# Designing a minibinder against a bacterial cytochrome c

How does a small protein grip a surface made largely of alanine, glycine, proline and methionine? Such residues offer nonpolar patches and backbone groups, but few charges to pair with. That is the problem at this site on a gammaproteobacterial cytochrome c, where helices flank a set of loops.

Target sequence: MLYQSVKHHSIFSQATHLFLLLTGMMISSAALSASASTERSGGKIFNSFCVACHMHGVAGAPKLGSQADWLPRKEQGMPTLLKHAIEGLNAMPPKGMCSNCSENEIQAAIQFMLDNS

Starting binder, 79 residues: MQEAVRKLHEALMNGEEPVEALERLLRELERDGDKDSEEYREARRFLVVLLERVRGYERAKRAVAAGKASPEALKDFWI

Here is the predicted structure of the unmutated complex.
Amino acid sequence: MLYQSVKHHSIFSQATHLFLLLTGMMISSAALSASASTERSGGKIFNSFCVACHMHGVAGAPKLGSQADWLPRKEQGMPTLLKHAIEGLNAMPPKGMCSNCSENEIQAAIQFMLDNS
Amino acid sequence: MQEAVRKLHEALMNGEEPVEALERLLRELERDGDKDSEEYREARRFLVVLLERVRGYERAKRAVAAGKASPEALKDFWI
Repeated sequence: MLYQSVKHHSIFSQATHLFLLLTGMMISSAALSASASTERSGGKIFNSFCVACHMHGVAGAPKLGSQADWLPRKEQGMPTLLKHAIEGLNAMPPKGMCSNCSENEIQAAIQFMLDNS
Repeated sequence: MQEAVRKLHEALMNGEEPVEALERLLRELERDGDKDSEEYREARRFLVVLLERVRGYERAKRAVAAGKASPEALKDFWI
């Protein structure tokens, strides 16, 4: 009966508090992971919406894989390219007609073309 | 819309001219599509807008060839 008293109660109580603290930390980590973006990749956006024009140079579109087409555009910088893609520019319709693309998704599609050209 | 993009990509891969492919795909959509659907409206908008932009580009090329515009203007036709 003496072994059930203070020491066992104290050790059990400490283990319970440590368990709750560990559980709290794991929940916080899961919450951070759950806030991750669900945005589509630049390659996904390219293949779904951009490929018909930017693979084939339709209406003078800069072609994927053409350094000559993309070099002057690289010199403009991403902020300018993104502005033109979002607003449209001459033959380039706004967002390449992807009405449900976010600005980040459009930027990722531009970056995909820059990285492969 | 994505189906129209895929069909146009395939037509161009097969060597069809852009204007010809767009006009054909638009005729097929108007003949066969469910005109009350969102998919029809998005596909039609894609084909019509792009056809207008391609025709505009062809007009600009003719203006350059006629000496009415600088060849530099064709560089600014896209982003």

None of these binders has been made or assayed; all structures and binding effects are computed.

The binder meets the target with its first helix, its third helix and its C-terminal tail. Each variant is built from the incumbent, the best design so far, and compared with it. Edited residues are always the binder's, and the residues they touch are the target's.

## Lys75Asp + Phe77His

In the tail, Lys75 grazes target Arg73, while Phe77 rests on Asn90 and Ala91 and shares a backbone hydrogen bond with Ala91. Do these edits compromise recognition?

Result: No, predicted recognition is about the same, and the incumbent stays. Asp75 finds no steady partner and His77 keeps only Asn90. Binder Arg53 gains a hydrogen bond to the target's Met92 backbone, which may compensate.

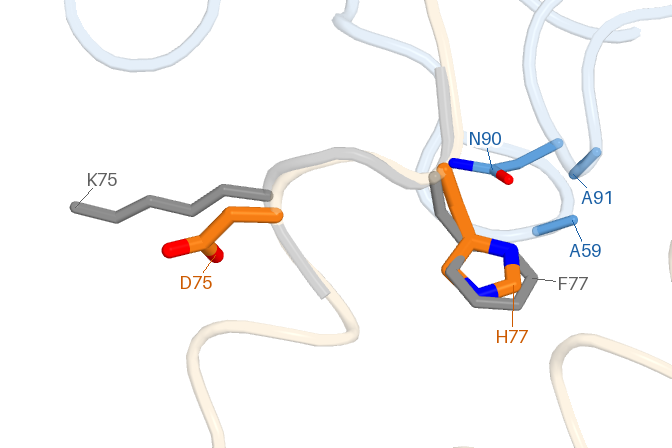
Phe77His and Lys75Asp near target Ala59, Asn90 and Ala91, with old side chains gray, new ones orange and target residues blue. The close-ups each come from a single predicted structure, whose polar contacts are dashed; a bond that most other predictions lack is treated as absent in the text.

## Asp76Asn + Phe77Tyr

Asp76 hydrogen-bonds through its backbone to target Asn90, which Phe77 also touches. Say we remove the charge at 76 and add a hydroxyl at 77. Gain, loss, or no real change?

Result: A predicted gain, giving a new incumbent. Both positions keep their contacts, which therefore do not explain the improvement.

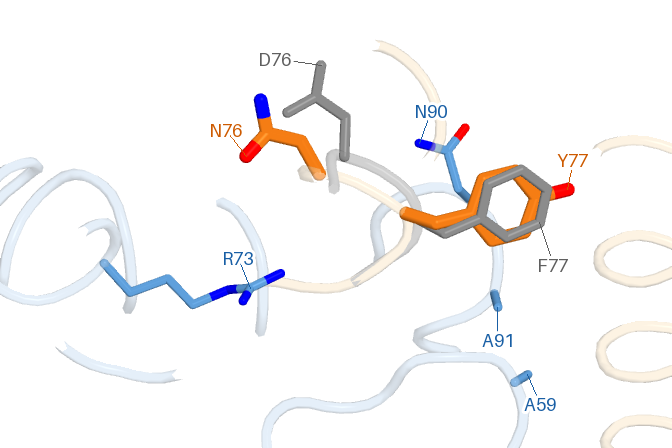
Phe77Tyr and Asp76Asn with target Ala59, Arg73, Asn90 and Ala91.

## Leu8Phe + Gly67Lys

Leu8, in the first helix, touches target Ala52; Gly67 sits in a loop with no steady partner. How would you describe the impact of enlarging both?

Result: Negligible, the prediction says, so neither edit is kept. Phe8 additionally reaches Val58 and Lys67 stays free. Extra contact need not bring a benefit.

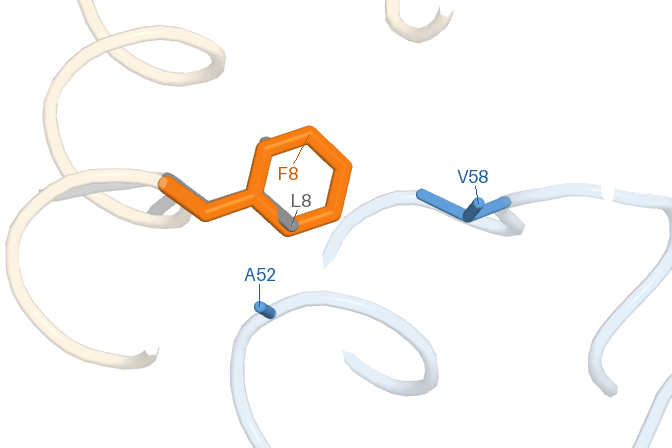
Leu8Phe beside target Ala52 and Val58.

## Met13Lys + Tyr77Phe

Met13, in the first helix, leans on target His56, and Tyr77 on Asn90 and Ala91. Do these edits favor or disfavor binding?

Result: Neither, as modelled, and the incumbent stands. The contacts persist. Lysine's aliphatic stem can probably stand in for methionine, and the hydroxyl at 77 seems dispensable here.

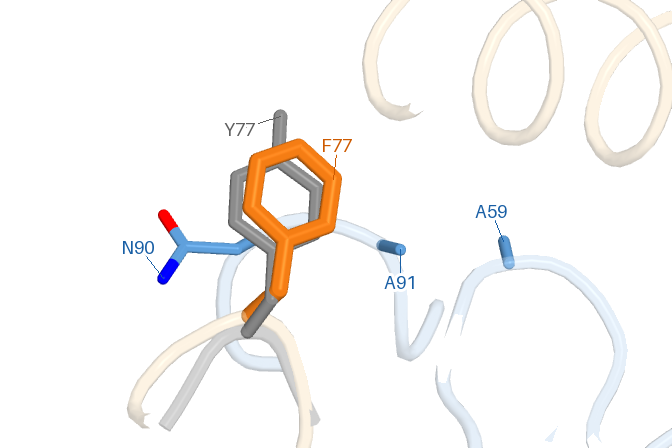
Tyr77Phe with target Ala59, Asn90 and Ala91.

## Val5Thr + Ile79Leu

Val5, in the first helix, contacts target Phe49. The terminal Ile79 nestles against Trp70, Ala85 and Met92, its backbone hydrogen-bonded to Arg73. Is this variant a worse binder than the incumbent?

Result: Yes, it is predicted to bind worse and is dropped. Both residues keep their packing partners, but the bond to Arg73 disappears. Leucine's different branching may shift the terminus, or polar threonine may suit Phe49 less well.

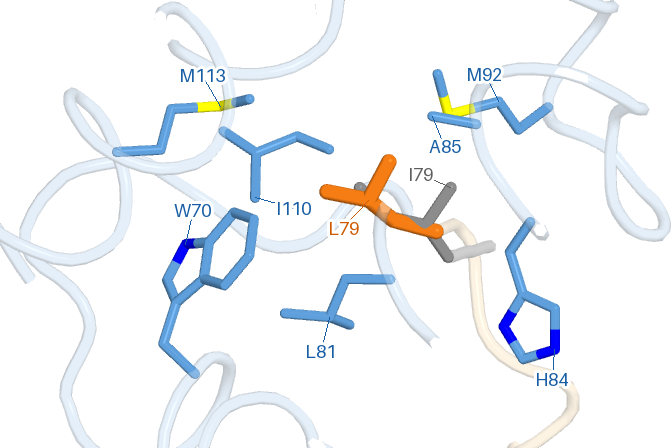
Ile79Leu among target Trp70, Leu81, His84, Ala85, Met92, Ile110 and Met113.

## His9Ile + Asn76Trp

His9, in the first helix, lies against target Val51, Ala52, Met55 and His56, hydrogen-bonding to the last. Asn76 bonds through its backbone to Asn90. Does this pair compromise recognition?

Result: Yes, predicted recognition suffers, and the incumbent stays. Ile9 loses Ala52 and the hydrogen bond, while Trp76 spreads over Pro72, Arg73 and Gln76. Binder Gln2 and Val5 leave target Phe49. The bulky indole may disturb the fit, though neither edit is isolated.

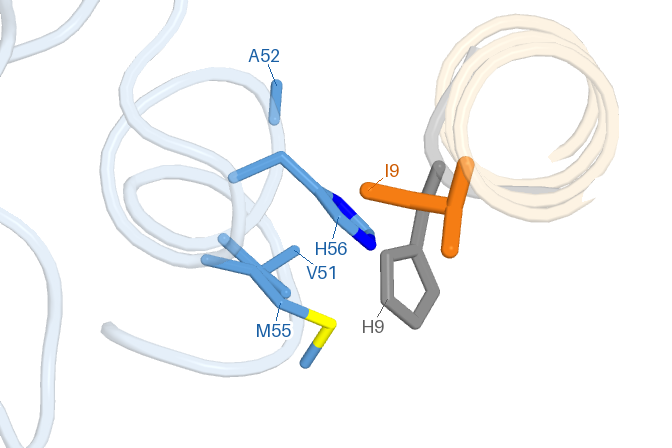
His9Ile with target Val51, Ala52, Met55 and His56.

## Arg53Tyr + Ile79Tyr

From the third helix, Arg53 hydrogen-bonds to the target's Asn90 backbone and lies across Ala91 and Pro93. Ile79 occupies the pocket by Trp70 and Met92. Say both become tyrosine. Gain, loss, or no real change?

Result: A large predicted loss, so the variant is discarded. Tyr53 keeps the packing without the hydrogen bond. Tyr79 leaves the pocket and only brushes residues such as Arg73 and His84, suggesting that its ring does not fit.

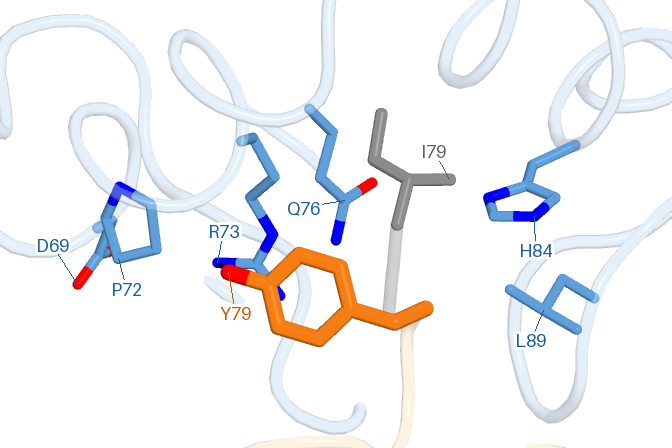
Ile79Tyr with target Asp69, Pro72, Arg73, Gln76, His84 and Leu89, the old binder overlaid on the new pose.

## Leu12Val + Trp78Thr

Leu12, in the first helix, touches target His56. Trp78, in the tail, covers Cys53, His54, Ala59 through Pro62, Ala91 and Met92, and hydrogen-bonds to the Ala59 backbone. What is the impact of shrinking both?

Result: Positive, by prediction, and this becomes the incumbent. Val12 adds Val58, as does binder Pro18. Thr78 retains Ala91 and Met92 and makes a backbone hydrogen bond to Arg73, while binder His9 lets go of target His56. A smaller residue may let the tail settle better, although Val12 could share the credit.

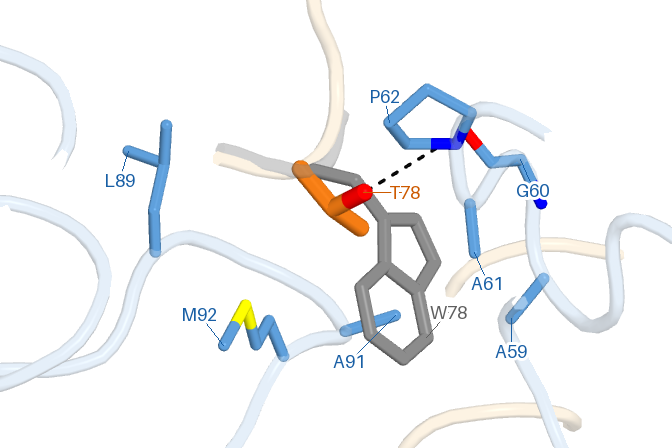
Trp78Thr with target Ala59, Gly60, Ala61, Pro62, Leu89, Ala91 and Met92.

## His9Val + Arg44His

His9 now touches target Val51, Ala52 and Met55, without a hydrogen bond. Arg44, in the third helix, has no steady partner. Do these edits favor or disfavor binding?

Result: They favor it in the model, and both are carried forward. Val9 touches only Val51, and His44 remains free. Elsewhere, binder Gln2 bonds to the target's Ser48 backbone, Phe46 reaches target Ala52, and the Ile79 backbone bonds to target Gln76. These also appear in the weaker Ile9 variant, so they cannot alone explain the gain.

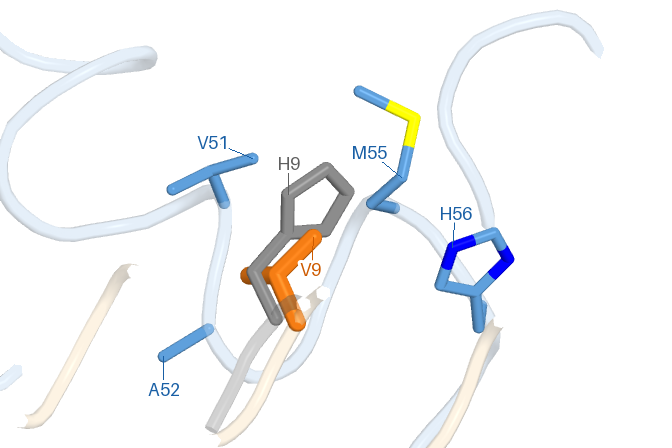
His9Val with target Val51, Ala52, Met55 and His56.

## Asn76Tyr + Ile79Met

Asn76 now rests on target Arg73. Ile79 sits among Pro62, Trp70, Leu81, Met92 and Ile110, its backbone bonded to Gln76 and His84. Is the binder worse after these edits?

Result: Yes, modelled binding is worse, and the incumbent holds. Tyr76 adds Pro72. Met79 reaches His54 but loses Met92 and the backbone hydrogen bonds. Flexible methionine may position the terminus less well, or a ring may be unwelcome at 76.

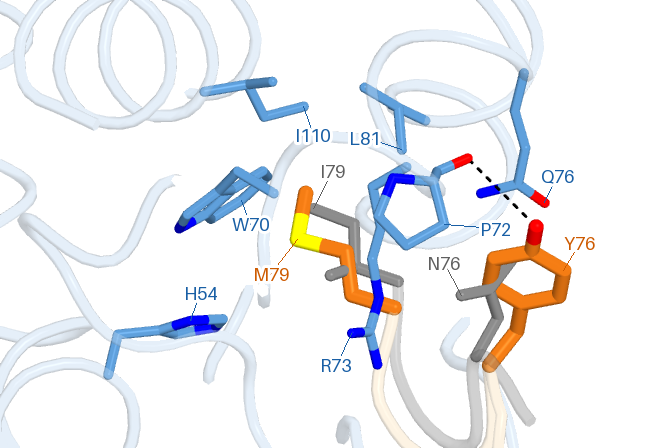
Ile79Met and Asn76Tyr with target His54, Trp70, Pro72, Arg73, Gln76, Leu81 and Ile110.

## Gln2Leu + Tyr57Phe

Gln2, in the first helix, hydrogen-bonds to the target's Ser48 backbone. Tyr57, in the third, lies over Ala59 and Gly60. Does removing their polar groups compromise recognition?

Result: Yes, recognition is predicted to weaken, so the edits are dropped. Leu2 touches Ser48 but cannot make the side-chain bond, and binder Ile79 loses its bond to target Gln76. Phe57 packs as before. The lost bonds are a plausible cost, though not necessarily the only one.

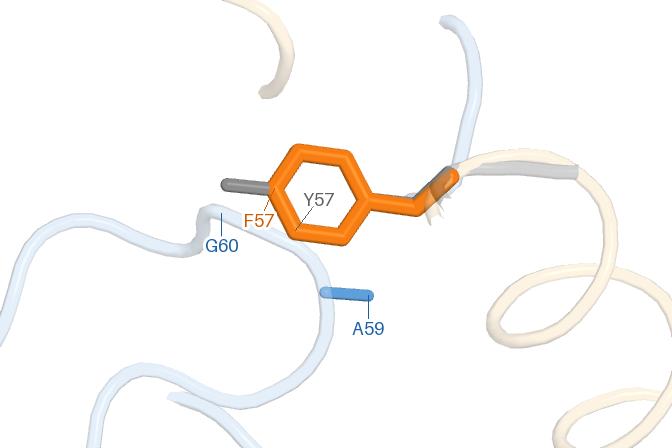
Tyr57Phe over target Ala59 and Gly60.

## Tyr57Phe + Tyr77Phe

Tyr57 covers target Ala59 and Gly60; Tyr77 lies on Asn90 and Ala91, with a backbone bond to Asn90. Say we remove both hydroxyls. Gain, loss, or no real change?

Result: A computed loss, leaving the incumbent in place. Both rings keep their partners, so the contacts offer no explanation. Tyr57Phe recurs in weaker variants while Tyr77Phe was tolerated earlier, which points tentatively to position 57.

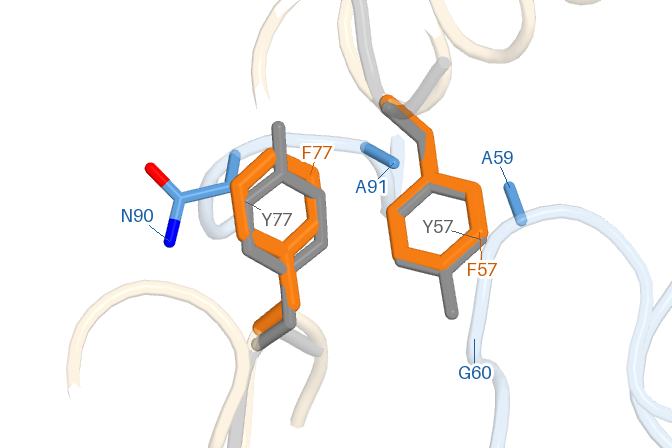
Tyr77Phe and Tyr57Phe with target Ala59, Gly60, Asn90 and Ala91.

## Arg53Trp + Tyr77Asn

Arg53 now hydrogen-bonds to the backbones of target Asn90 and Met92, while Tyr77 covers Asn90 and Ala91. How would you describe this variant's impact?

Result: Strongly negative in the prediction, and it is discarded. Trp53 spreads from Asn90 to Pro94 without arginine's hydrogen bonds. Asn77 bonds to Ala59 and Ala91 but gives up the ring's packing, and binder Ile79 loses its backbone bonds. Broader coverage apparently cannot make up for these losses.

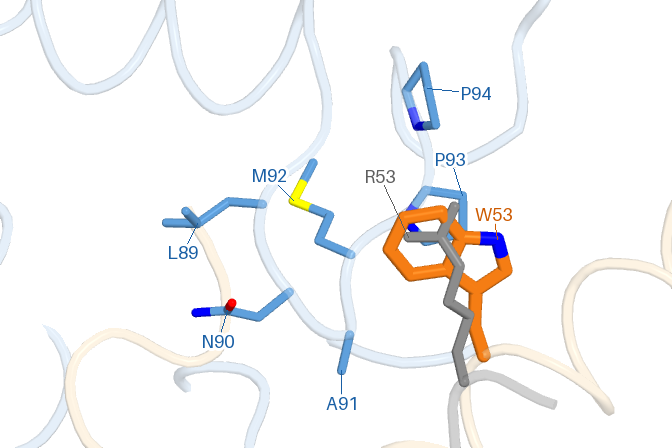
Arg53Trp along target Leu89 through Pro94.

## Met1Leu + Leu50Lys

The N-terminal Met1 touches target Phe49, and Leu50, in the third helix, touches Cys53. Do these edits favor or disfavor binding?

Result: They heavily disfavor predicted binding, and the incumbent stays. The model cannot place this binder reliably, so new contacts are unknown. Burying a lysine charge against Cys53 is a likely cause, though Leu1 may contribute.

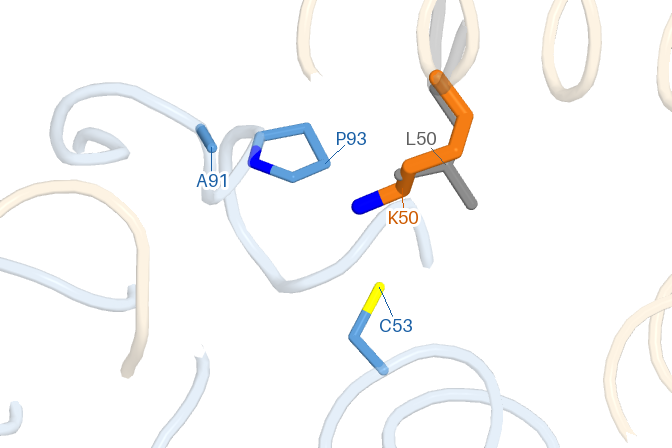
Leu50Lys near target Cys53, Ala91 and Pro93, the variant overlaid on the earlier design's pose.

## Met1Ile + Thr78Leu

Met1 rests on target Phe49. Thr78 touches Ala91 and Met92, its backbone bonded to Arg73. Is this variant worse than the incumbent?

Result: Yes, it is predicted to bind far worse and is set aside. Again no trustworthy binding geometry emerges. Leucine may crowd the tail, but the loss of Met1 could also matter.

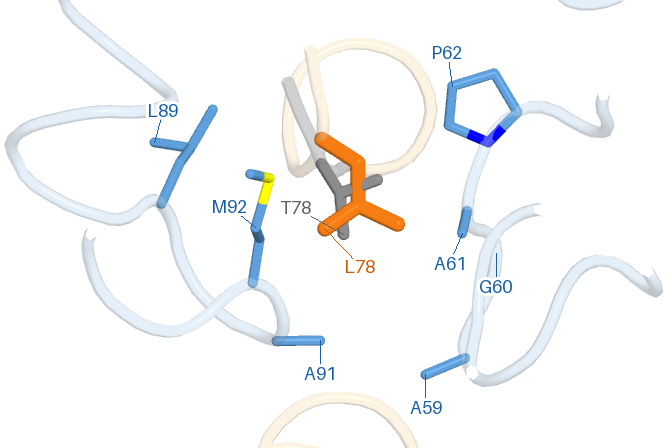
Thr78Leu with target Ala59, Gly60, Ala61, Pro62, Leu89, Ala91 and Met92.

## Phe46Trp + Arg53Gln

Phe46, in the third helix, contacts target Ala52 and Met97, while Arg53 bonds to the Asn90 and Met92 backbones. Do these edits compromise recognition?

Result: Yes, severely according to the model, so neither is kept. Trp46 retains only Met97, and Gln53 only Ala91. Glutamine is polar but probably too short to reproduce arginine's bonds.

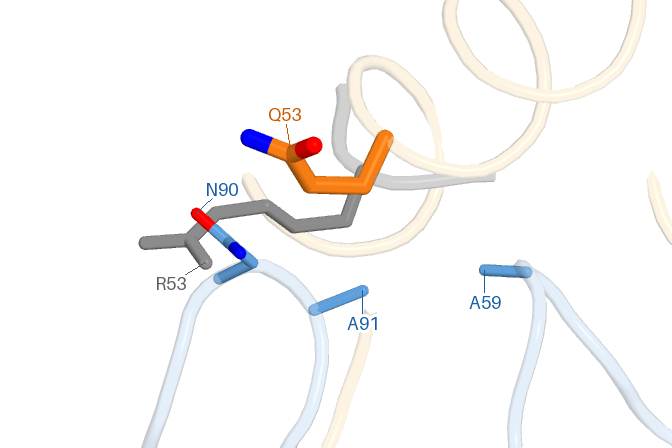
Arg53Gln with target Ala59, Asn90 and Ala91, the old binder overlaid on the new pose.

## Asn76Ser + Thr78Trp

Asn76 touches target Arg73, to which the Thr78 backbone also bonds. Say we shorten the first and restore tryptophan at the second. Gain, loss, or no real change?

Result: A large predicted loss; the incumbent remains. Trp78 regains its broad footprint, and Ser76 leaves Arg73 for a backbone bond to Asn90. Binder Ile79 trades its bond to target His84 for one to Arg73. The tail resembles its earlier arrangement, supporting a preference for threonine, though Ser76 may add to the cost.

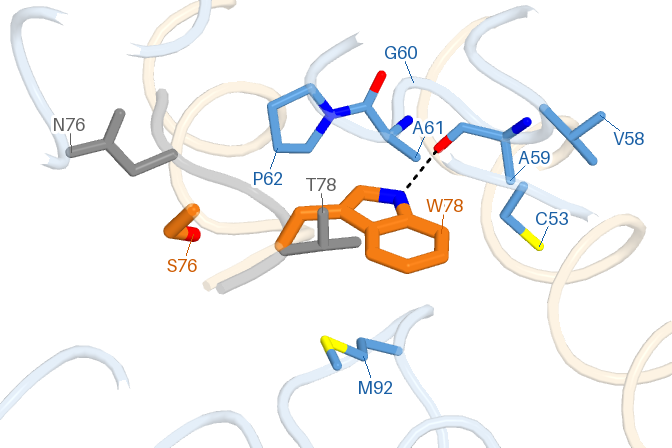
Thr78Trp and Asn76Ser with target Cys53, Val58 through Pro62, and Met92.

## Met1Trp + Arg53Glu

Met1 touches target Phe49; Arg53 lies on Ala91 and Pro93 and bonds to the neighboring backbone. What is the impact of a larger first residue and a reversed charge at 53?

Result: Sharply negative, as computed, and the variant is dropped. Trp1 adds Met97 and a bond to the Ser48 backbone, but Glu53 keeps only Ala91. A carboxylate cannot donate hydrogen bonds to backbone carbonyls, which likely accounts for much of the loss.

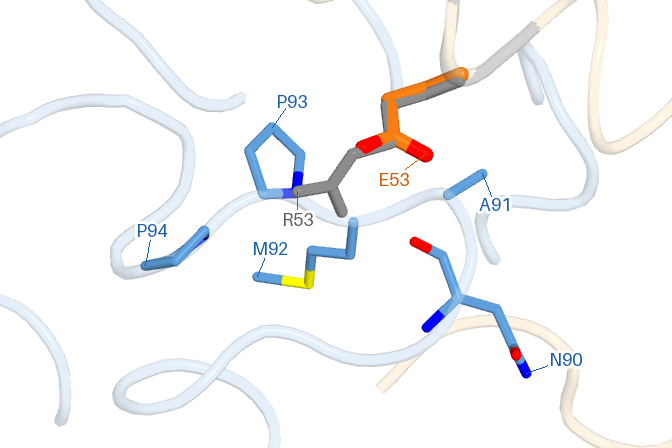
Arg53Glu beside target Asn90 through Pro94.

## The final design

The best design is the incumbent established by His9Val + Arg44His, which also carries Asp76Asn + Phe77Tyr and Leu12Val + Trp78Thr. It is predicted to bind far better than the start, with a confidently modelled interface.

Final sequence: MQEAVRKLVEAVMNGEEPVEALERLLRELERDGDKDSEEYREAHRFLVVLLERVRGYERAKRAVAAGKASPEALKNYTI

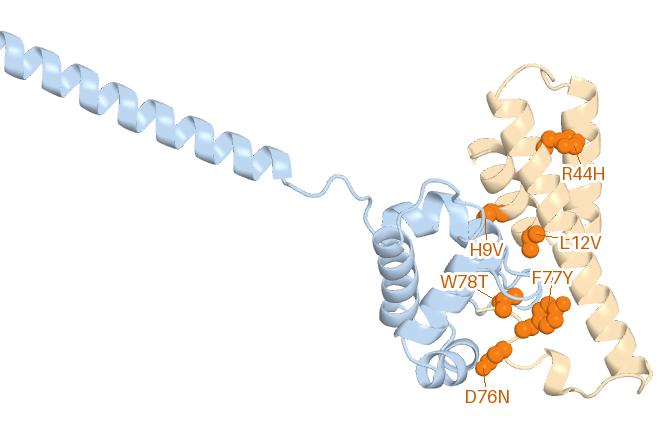
The final complex, with the target pale blue, the binder pale orange and side chains that differ from the start as orange spheres.

## What this target wants

Because the edits come in pairs, preferences at single positions are inferences.

On the third helix, the predictions favor Arg53, a long hydrogen-bond donor that reaches the target's Asn90 and Met92 backbones. Every variant replacing it is predicted to bind far worse. They also favor nonpolar Leu50 against target Cys53, Phe46 against Ala52 and Met97, and Tyr57 over Ala59 and Gly60.

In the tail, they favor Asn76 beside target Arg73, an aromatic ring at 77 on Asn90 and Ala91, and a small threonine at 78. Ile79 fills the target's Trp70 pocket while its backbone bonds to Gln76 and His84.

Along the first helix, they favor compact valines at 9 and 12, facing target Val51, His56 and Val58, with Gln2 bonding to Ser48 and Met1 retained against Phe49.

The predictions argue against charge at 50, bulk at 76 or 78, and replacing Arg53 or Ile79. Well-placed backbone hydrogen bonds and snug packing appear to count for more here than the area a side chain covers.